Designing a minibinder against an archaeal glycosyltransferase 2-like domain

The target is an archaeal protein containing a glycosyltransferase 2-like domain, and the sequence used here may represent just one domain of it.

Target sequence: MPIIKHERRQKDGEIFTPTISLIVPLFNKEEEVAGCVEKLFNYASKYGGFVEIFLVDNGSQDQTYEMAYAAIEINKKKFPRLRAKLIRLTERFEISEIIELCSRYALGQKMAIVKCEKKRMKAEVL

The binder is a minibinder of 64 residues.

Starting sequence: HEIEFTDEQHDIAEEYLEDGMEKILENGDKEVYYEFESDGILFMMYVYPDGYEIEYKIYAKILN

Structure prediction before any mutation:
């Protein structure tokens, strides 16, 4: 599908939103991954363009893969049109290697890393 | 010294993080800035890329 790059192609009043591939590296996130997947599916469902999600189990030693699989199945029932792939790596790779792997299959114009973290956001007092 | 977010404050910051990610991806912005006030505190949030990673920093100023 051709990509429209320039604002002149918006003279019909349409706004073109980039297509996005989100890469989610996971390592030992069995407790967090279900919440992460739910948030990602909710975000993707509200995004006005194409989005796909690569969940990459980067050599986890716990039940991260199994929990990710279950979370995807649950959230696909709520959002059946969303694209998510679960990739299992048997050992740990560098983030650059994961990016390279996903880039071979990514359909998005843009890619971003999304972290799956346990901690809440905090503010530093000035 | 850090401030722990209430659920509402956390939700606002997460929405800004998502919006900042979109602006970075759409426009190539090097930094996106947001302010919001809650419970007498001014929160100042910066969202910026580091390679493919989307990073953020949040500061708080207590209002008189």
């Amino acid at each position: 599908m051709p990509i429209i790059k320039h604002e002149r192609r918006q003279k019909d009043g349409e706004i073109f939103t980039p297509t996005i591939s989100l890469i989610v590296p996971l390592f030992n996130k069995e407790e967090e991954v279900a919440g992460c997947v739910e948030k990602l599916f909710n975000y993707a469902s509200k995004y006005g363009g194409f989005v796909e999600i690569f969940l990459v189990d980067n050599g986890s030693q716990d039940q991260t893969y199994e929990m990710a699989y279950a979370a995807i199945e649950i959230n696909k029932k709520k959002f059946p049109r969303l694209r998510a792939k679960l990739i299992r790596l048997t050992e740990r790779f560098e983030i650059s290697e994961i990016i390279e792997l996903c880039s071979r299959y990514a359909l998005g114009q843009k890619m971003a890393i999304v972290k799956c973290e346990k901690k809440r956001m905090k503010a530093e007092v000035l | 010294h850090e401030i722990e977010f209430t659920d509402e404050q956390h939700d606002i910051a997460e929405e800004y993080l998502e919006d900042g990610m979109e602006k970075i991806l759409e426009n190539g912005d090097k930094e996106v800035y947001y302010e919001f006030e809650s419970d007498g505190i001014l929160f100042m949030m910066y969202v910026y890329p580091d390679g493919y990673e989307i990073e953020y920093k949040i500061y708080a100023k207590i209002l008189n």

The site includes the target's C-terminal stretch, from Lys119 to Leu126, a neighbouring surface of strands bearing Ile20, Leu22 and Lys110 to Val114, and a helix bearing Lys39 and Tyr43. The starting binder pairs its first and fourth strands with the C-terminal stretch and lays its first helix across the site. All structures and effects described here are computed, and none is measured. Each trial modifies the best design so far and is compared with it.

Trial 1 combines E22D, F43W and I54M. Binding after these replacements is predicted to be much weaker. In the starting design, Glu22 of the binder's first helix hydrogen-bonds to target Tyr43 and rests against it and Tyr47. On the binder's strands, Phe43 meets target Ala123, while Ile54 only grazes target Ala112 and Ile113. Aspartate shortens the reach and tryptophan adds bulk, but the variant has no reliable placement on the target, and no single change can be blamed. The starting design stays.

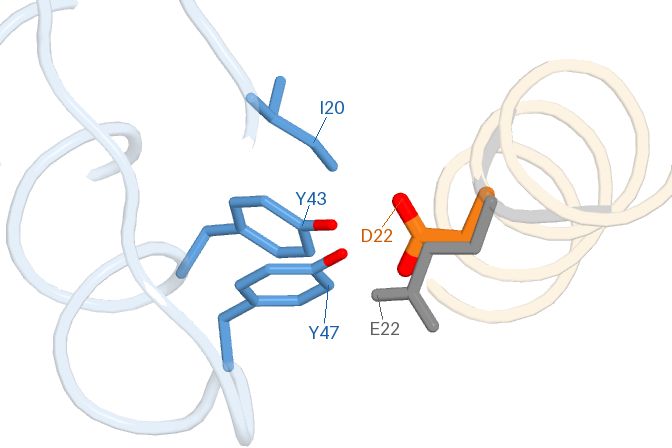
E22D near target Ile20, Tyr43 and Tyr47, with the variant overlaid on the earlier pose, the old side chain in gray, the new one in orange and target residues in blue. These views use one predicted model apiece and draw its polar contacts as dashes; only those that persist from model to model count as bonds in the text.

In trial 2, Y52D renders the binder far less potent at binding the target, according to the prediction. Binder Tyr52 sits in a loop, where it lies against target Ile99, Met111 and Ile113 and forms a backbone hydrogen bond with Ile113. With aspartate, the complex cannot be modelled confidently. The likely reason is that a short, charged side chain covers little of this hydrophobic patch and is costly to remove from water. Tyr52 is retained.

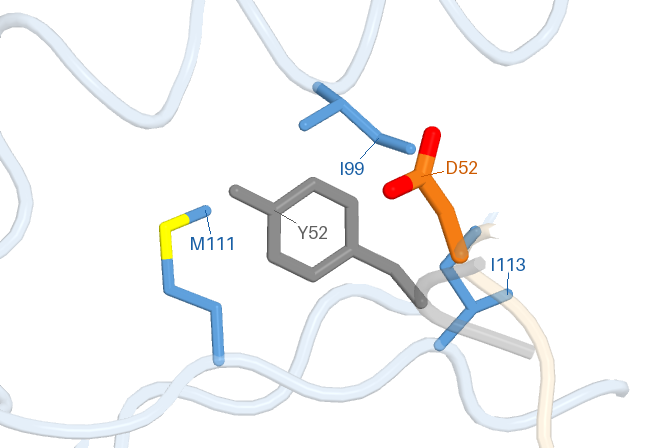
Y52D with target Ile99, Met111 and Ile113.

Trial 3 examines I3M, D7G and L25N together. Predicted binding to the target is greatly diminished by them. Binder Ile3 pairs its backbone with target Ala123 and touches Val125. In the binder's first helix, Asp7 forms a salt bridge with target Arg120, and Leu25 rests on target Ile20, Lys110 and Ala112. No dependable arrangement emerges for the variant. Glycine removes a charge and asparagine brings a polar group to a largely nonpolar surface, but these effects cannot be separated from that of Met3. All three are discarded.

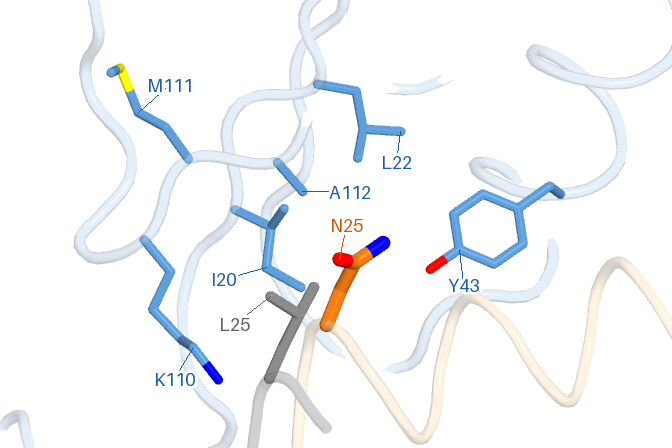
L25N with target Ile20, Leu22, Tyr43, Lys110, Met111 and Ala112.

Trial 4 introduces E2Q, H10Q and E22F. In this variant, the binder's hold on the target is predicted to be much stronger. Binder Gln2 stays against target Lys122 without the salt bridge that glutamate made. Binder Gln10 keeps histidine's contacts with target Arg120 and Met121 and adds hydrogen bonds to the backbone of Lys119 and Met121. Binder Phe22 gives up the hydrogen bond to target Tyr43, but now touches Ile20, Leu22 and Ala44 as well as Tyr43 and Tyr47.

Elsewhere, binder Met21 trades target Tyr43 for Val114, binder Glu26 reaches target Tyr47, and binder Glu55 loses its salt bridge with target Lys115. A ring in a hydrophobic pocket and an amide bonded to backbone could both outweigh the lost charge pairs, though the credit belongs to the set. This becomes the best design so far.

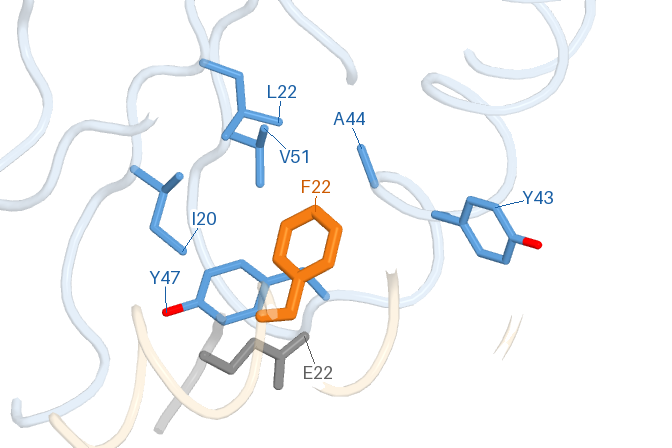
E22F among target Ile20, Leu22, Tyr43, Ala44, Tyr47 and Val51.

In trial 5, the predicted affinity conferred by F5L exceeds that of the best design so far. Position 5 lies in the loop after the binder's first strand, and both side chains contact target Met121, Lys122 and Ala123. With leucine, the binder's backbone here also hydrogen-bonds to target Arg120 and to the backbone of Met121. Binder Gln2, Glu4 and Glu14 gain contacts with target Ala123, Arg120 and Met121, respectively. The smaller hydrophobic side chain probably lets the chains settle closer while still filling the space. Leu5 is carried forward.

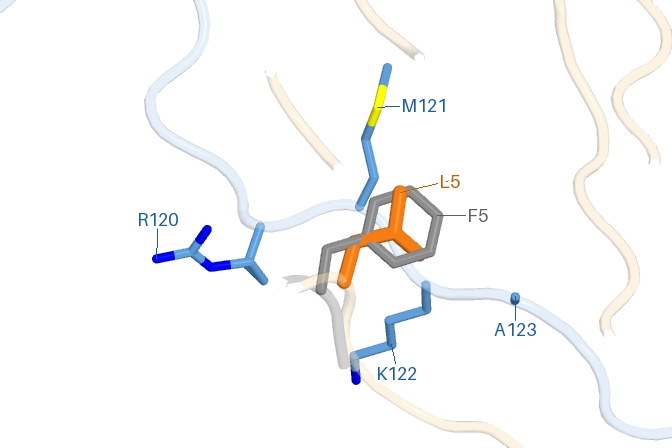
F5L beside target Arg120, Met121, Lys122 and Ala123.

Trial 6 combines Q10N, E14Q and Y52N. Binding after these replacements is expected to be far weaker. Asparagine may be too short for the bonds that binder Gln10 makes to the target backbone. Neutralizing binder Glu14 removes the charge paired with target Lys39, and replacing binder Tyr52 takes the ring away from target Ile99 and Met111. The variant's position on the target is uncertain, so these remain possible causes, and none of the replacements is kept.

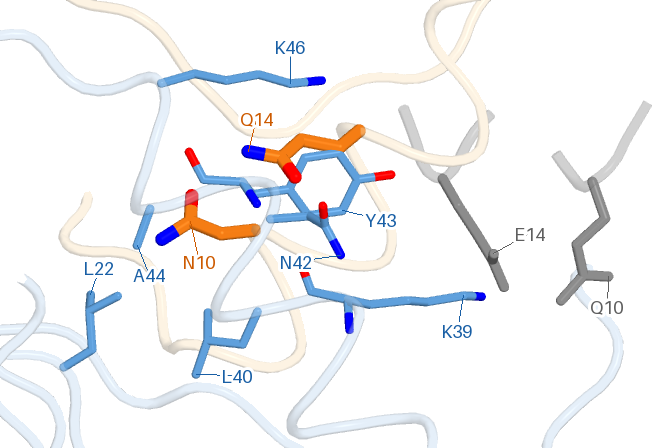
Q10N and E14Q overlaid on the earlier pose, with target Leu22, Lys39, Leu40, Asn42, Tyr43, Ala44 and Lys46.

In trial 7, E15K is predicted to render the binder much less potent at binding the target. Glu15, in the binder's first helix, only brushes target Tyr43, and the lysine variant yields no trustworthy complex. So slight a contact does not explain the result. One possibility is repulsion, since the facing target helix carries Lys39 and Lys46. Glu15 stays.

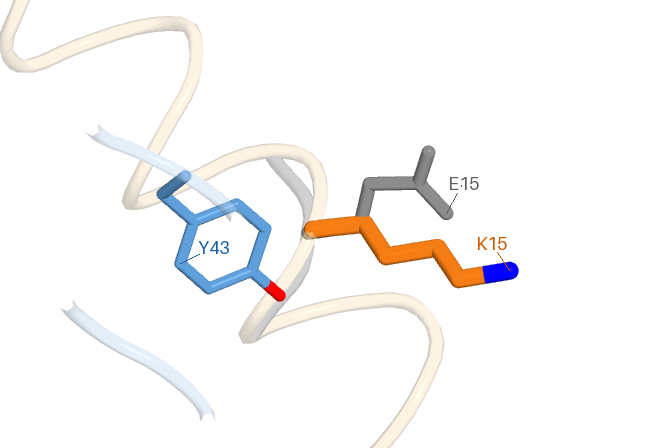
E15K overlaid on the earlier pose, beside target Tyr43.

Trial 8 examines E18A. Modelled binding to the target is enhanced by it. Position 18, also in the binder's first helix, lies against target Tyr43 both before and after. Binder Glu15 gains a salt bridge with target Lys46, while binder Ala60 loses contact with target Val125. Alanine favors helices and offers the ring a small nonpolar surface, and removing the glutamate may free Glu15 to pair with the lysine. Ala18 joins the best design so far.

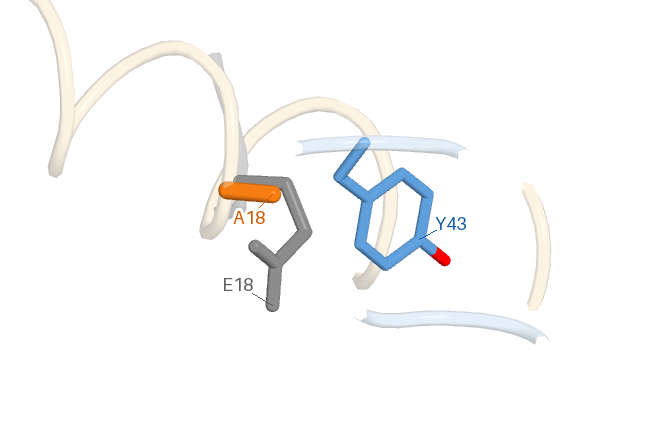
E18A beside target Tyr43.

Trial 9 tests A13L. In this variant, the binder's predicted hold on the target is weaker. Ala13 of the binder's first helix sits against target Met121, whereas the larger leucine hardly reaches it. Binder Leu17 picks up contact with Met121, but binder Leu5 loses its backbone bond to that residue, and binder Glu4 leaves target Arg120 and Lys122. The extra bulk seems to displace the target's C-terminal stretch, a reminder that a larger side chain need not bury more surface. Ala13 is retained.

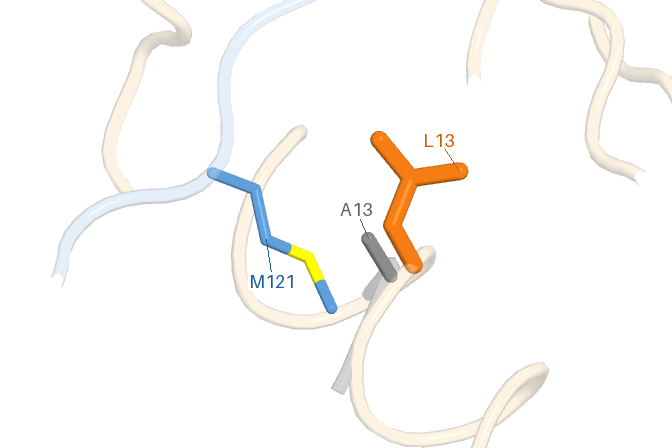
A13L beside target Met121.

In trial 10, the computed affinity conferred by L25I trails that of the best design so far. Both residues, in the binder's first helix, touch target Ile20, Lys110 and Ala112, but isoleucine loses a backbone hydrogen bond to Lys110. Farther away, binder Gln10 loses hydrogen bonds to target Lys119 and Arg120, and binder Ala13 parts from target Met121. New contacts from binder Leu17, Tyr52 and Ala60 do not compensate. Isoleucine branches nearer the backbone, which may shift how the whole helix sits. Leu25 stays.

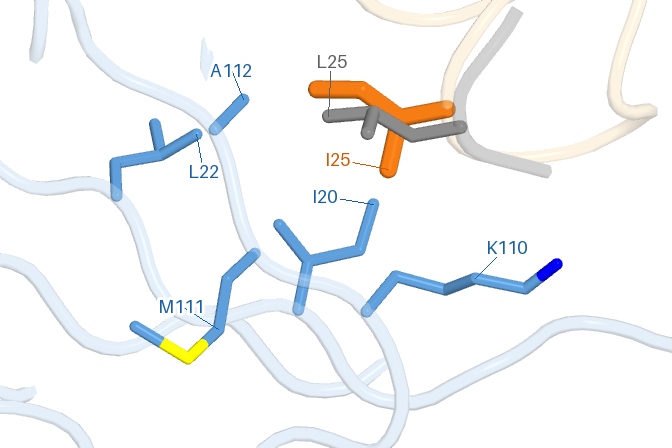
L25I with target Ile20, Leu22, Lys110, Met111 and Ala112.

In trial 11, binding after L5G is predicted to be much weaker. Binder Leu5 fits against target Met121, Lys122 and Ala123 amid backbone hydrogen bonds, and with glycine no convincing complex forms. Removing the side chain presumably leaves a gap and loosens the loop. Taken with the phenylalanine result, this suggests a need for a hydrophobic group of moderate size. Leu5 remains.

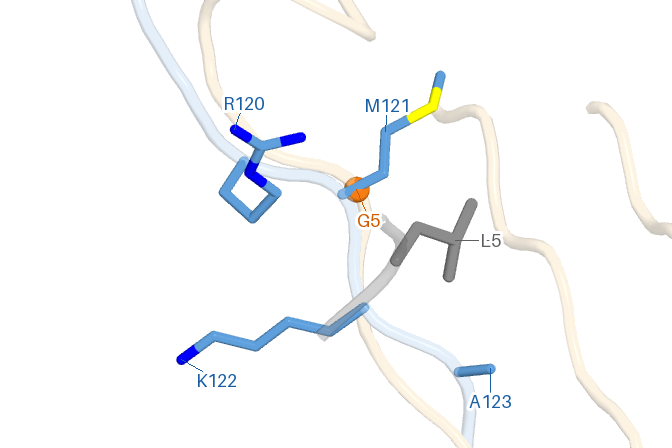
L5G overlaid on the earlier pose, with target Arg120, Met121, Lys122 and Ala123.

In trial 12, Q10K renders the binder far less potent at binding the target in the model. Binder Gln10 hydrogen-bonds to target Arg120 and to the backbone of Lys119 and Met121, while the lysine variant cannot be placed with confidence. An amide both donates and accepts hydrogen bonds. Lysine only donates, and it brings positive charge to an already basic stretch, which plausibly accounts for the loss. Gln10 is kept.

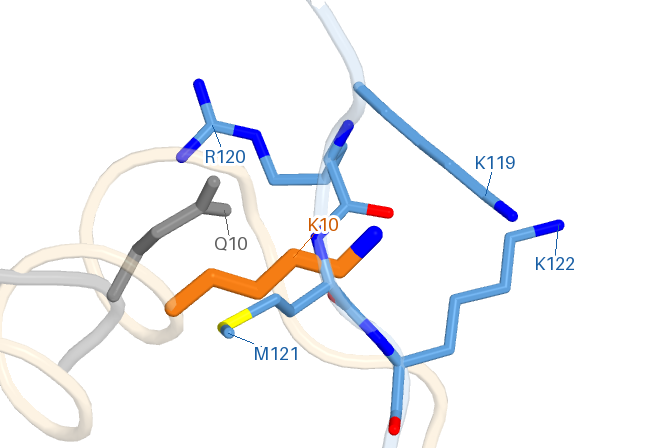
Q10K overlaid on the earlier pose, with target Lys119, Arg120, Met121 and Lys122.

Trial 13 examines M21E. Predicted binding to the target is sharply diminished by it. Met21 extends from the binder's first helix onto target Leu22 and Val114, and the glutamate variant has no well-defined binding mode. Although the two side chains are similar in length, these hydrocarbon neighbours offer a carboxylate no partner, so burying it is probably costly. Met21 stays.

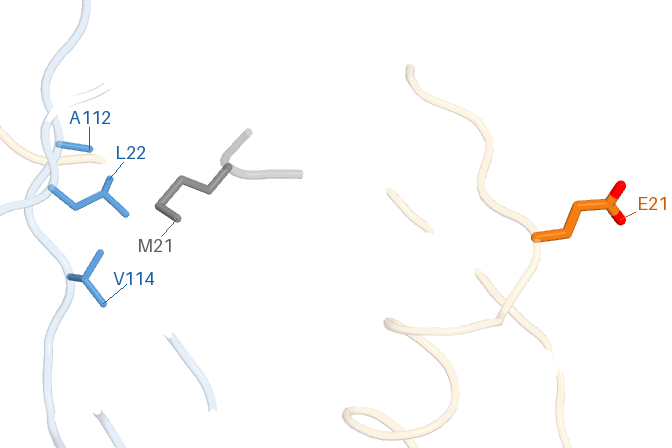
M21E overlaid on the earlier pose, with target Leu22, Ala112 and Val114.

Trial 14 combines E4D, Q10P and M21R. In this variant, the binder's hold on the target is expected to be far weaker. Aspartate shortens binder Glu4, which lies along target Arg120 and Lys122. Proline removes the amide of binder Gln10 and tends to disrupt a helix, and arginine puts a charge where binder Met21 meets target Leu22 and Val114. The modelled complex is too uncertain to read, and the individual effects are unknown. The set is dropped.

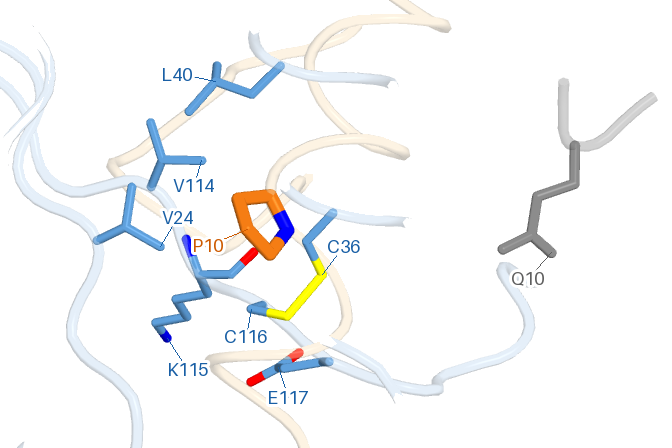
Q10P overlaid on the earlier pose, with target Val24, Cys36, Leu40, Val114, Lys115, Cys116 and Glu117.

In trial 15, the predicted affinity conferred by F22A falls far short of that of the best design so far. Binder Phe22 contacts target Ile20, Leu22, Tyr43, Ala44 and Tyr47, but alanine reaches only Tyr47. Binder Glu15 also loses its packing against target Tyr43, while binder Tyr52 gains target Ile113. Because this replacement is made alone, it supports the inference that filling the pocket matters, and that being nonpolar is not enough. Phe22 is retained.

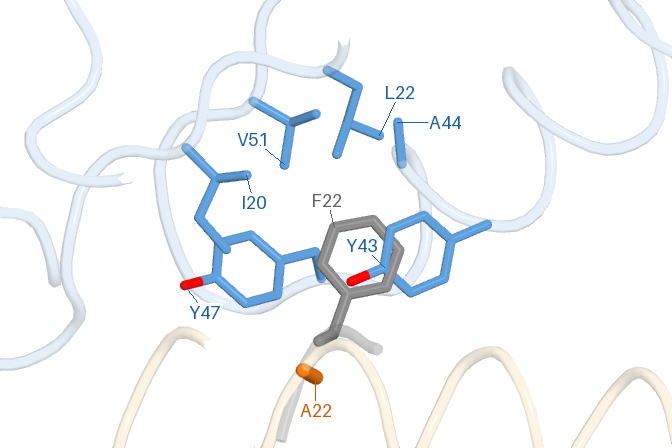
F22A among target Ile20, Leu22, Tyr43, Ala44, Tyr47 and Val51.

In trial 16, binding after Y56R is computed to be much weaker. Tyr56, on the binder's fourth strand, rests against target Met121, and with arginine no credible placement is found. An aromatic face suits methionine, whereas a flexible, charged side chain probably covers it poorly and may be repelled by the basic residues flanking it. Tyr56 stays.

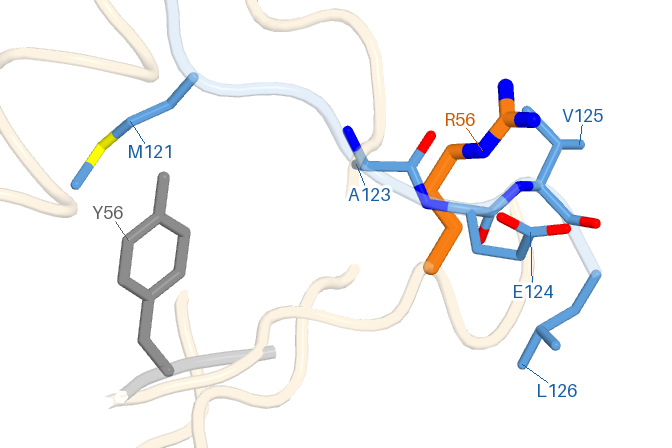
Y56R overlaid on the earlier pose, with target Met121, Ala123, Glu124, Val125 and Leu126.

The best design overall is the one from trial 8, carrying E2Q, F5L, H10Q, E18A and E22F. It is predicted to bind far more strongly than the starting design, and its interface is modelled with confidence.

Final sequence: HQIELTDEQQDIAEEYLADGMFKILENGDKEVYYEFESDGILFMMYVYPDGYEIEYKIYAKILN

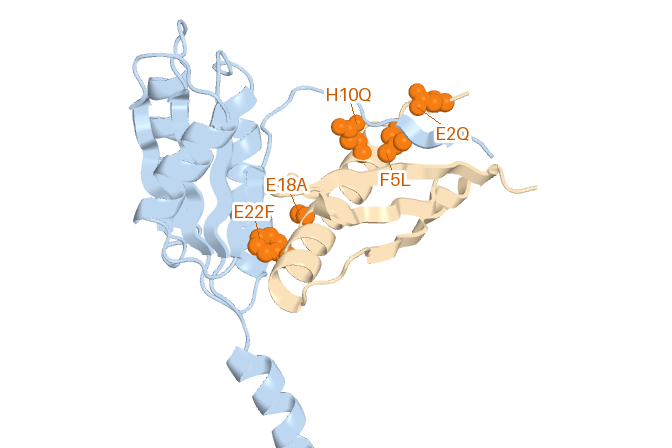
The whole final complex, with the target in pale blue, the binder in pale orange and the side chains that differ from the start as orange spheres.

The predictions favor a binder that covers the target's hydrophobic surfaces with well-fitted side chains. Binder position 22 does best with an aromatic ring in the pocket between target Ile20, Leu22, Tyr43, Ala44 and Tyr47. Binder Met21 and Leu25 cover the adjoining strands, and binder Tyr52 covers target Ile99 and Met111. Around target Met121, the preference is for a medium hydrophobic residue at binder position 5, a hydrogen-bonding glutamine at 10, a small residue at 13 and a ring at 56. Alanine at binder position 18 suits target Tyr43.

The favored design also keeps backbone pairing with target Ala123 to Leu126, and its acidic Asp7, Glu14, Glu15 and Glu53 meet target Arg120, Lys39, Lys46 and Lys115, respectively, although most of these pairs are not tested alone. The predictions argue against charges at binder positions 21, 52 and 56, lysine at 10 or 15, extra bulk at 13, isoleucine at 25, and trimming away the side chains at 5 and 22.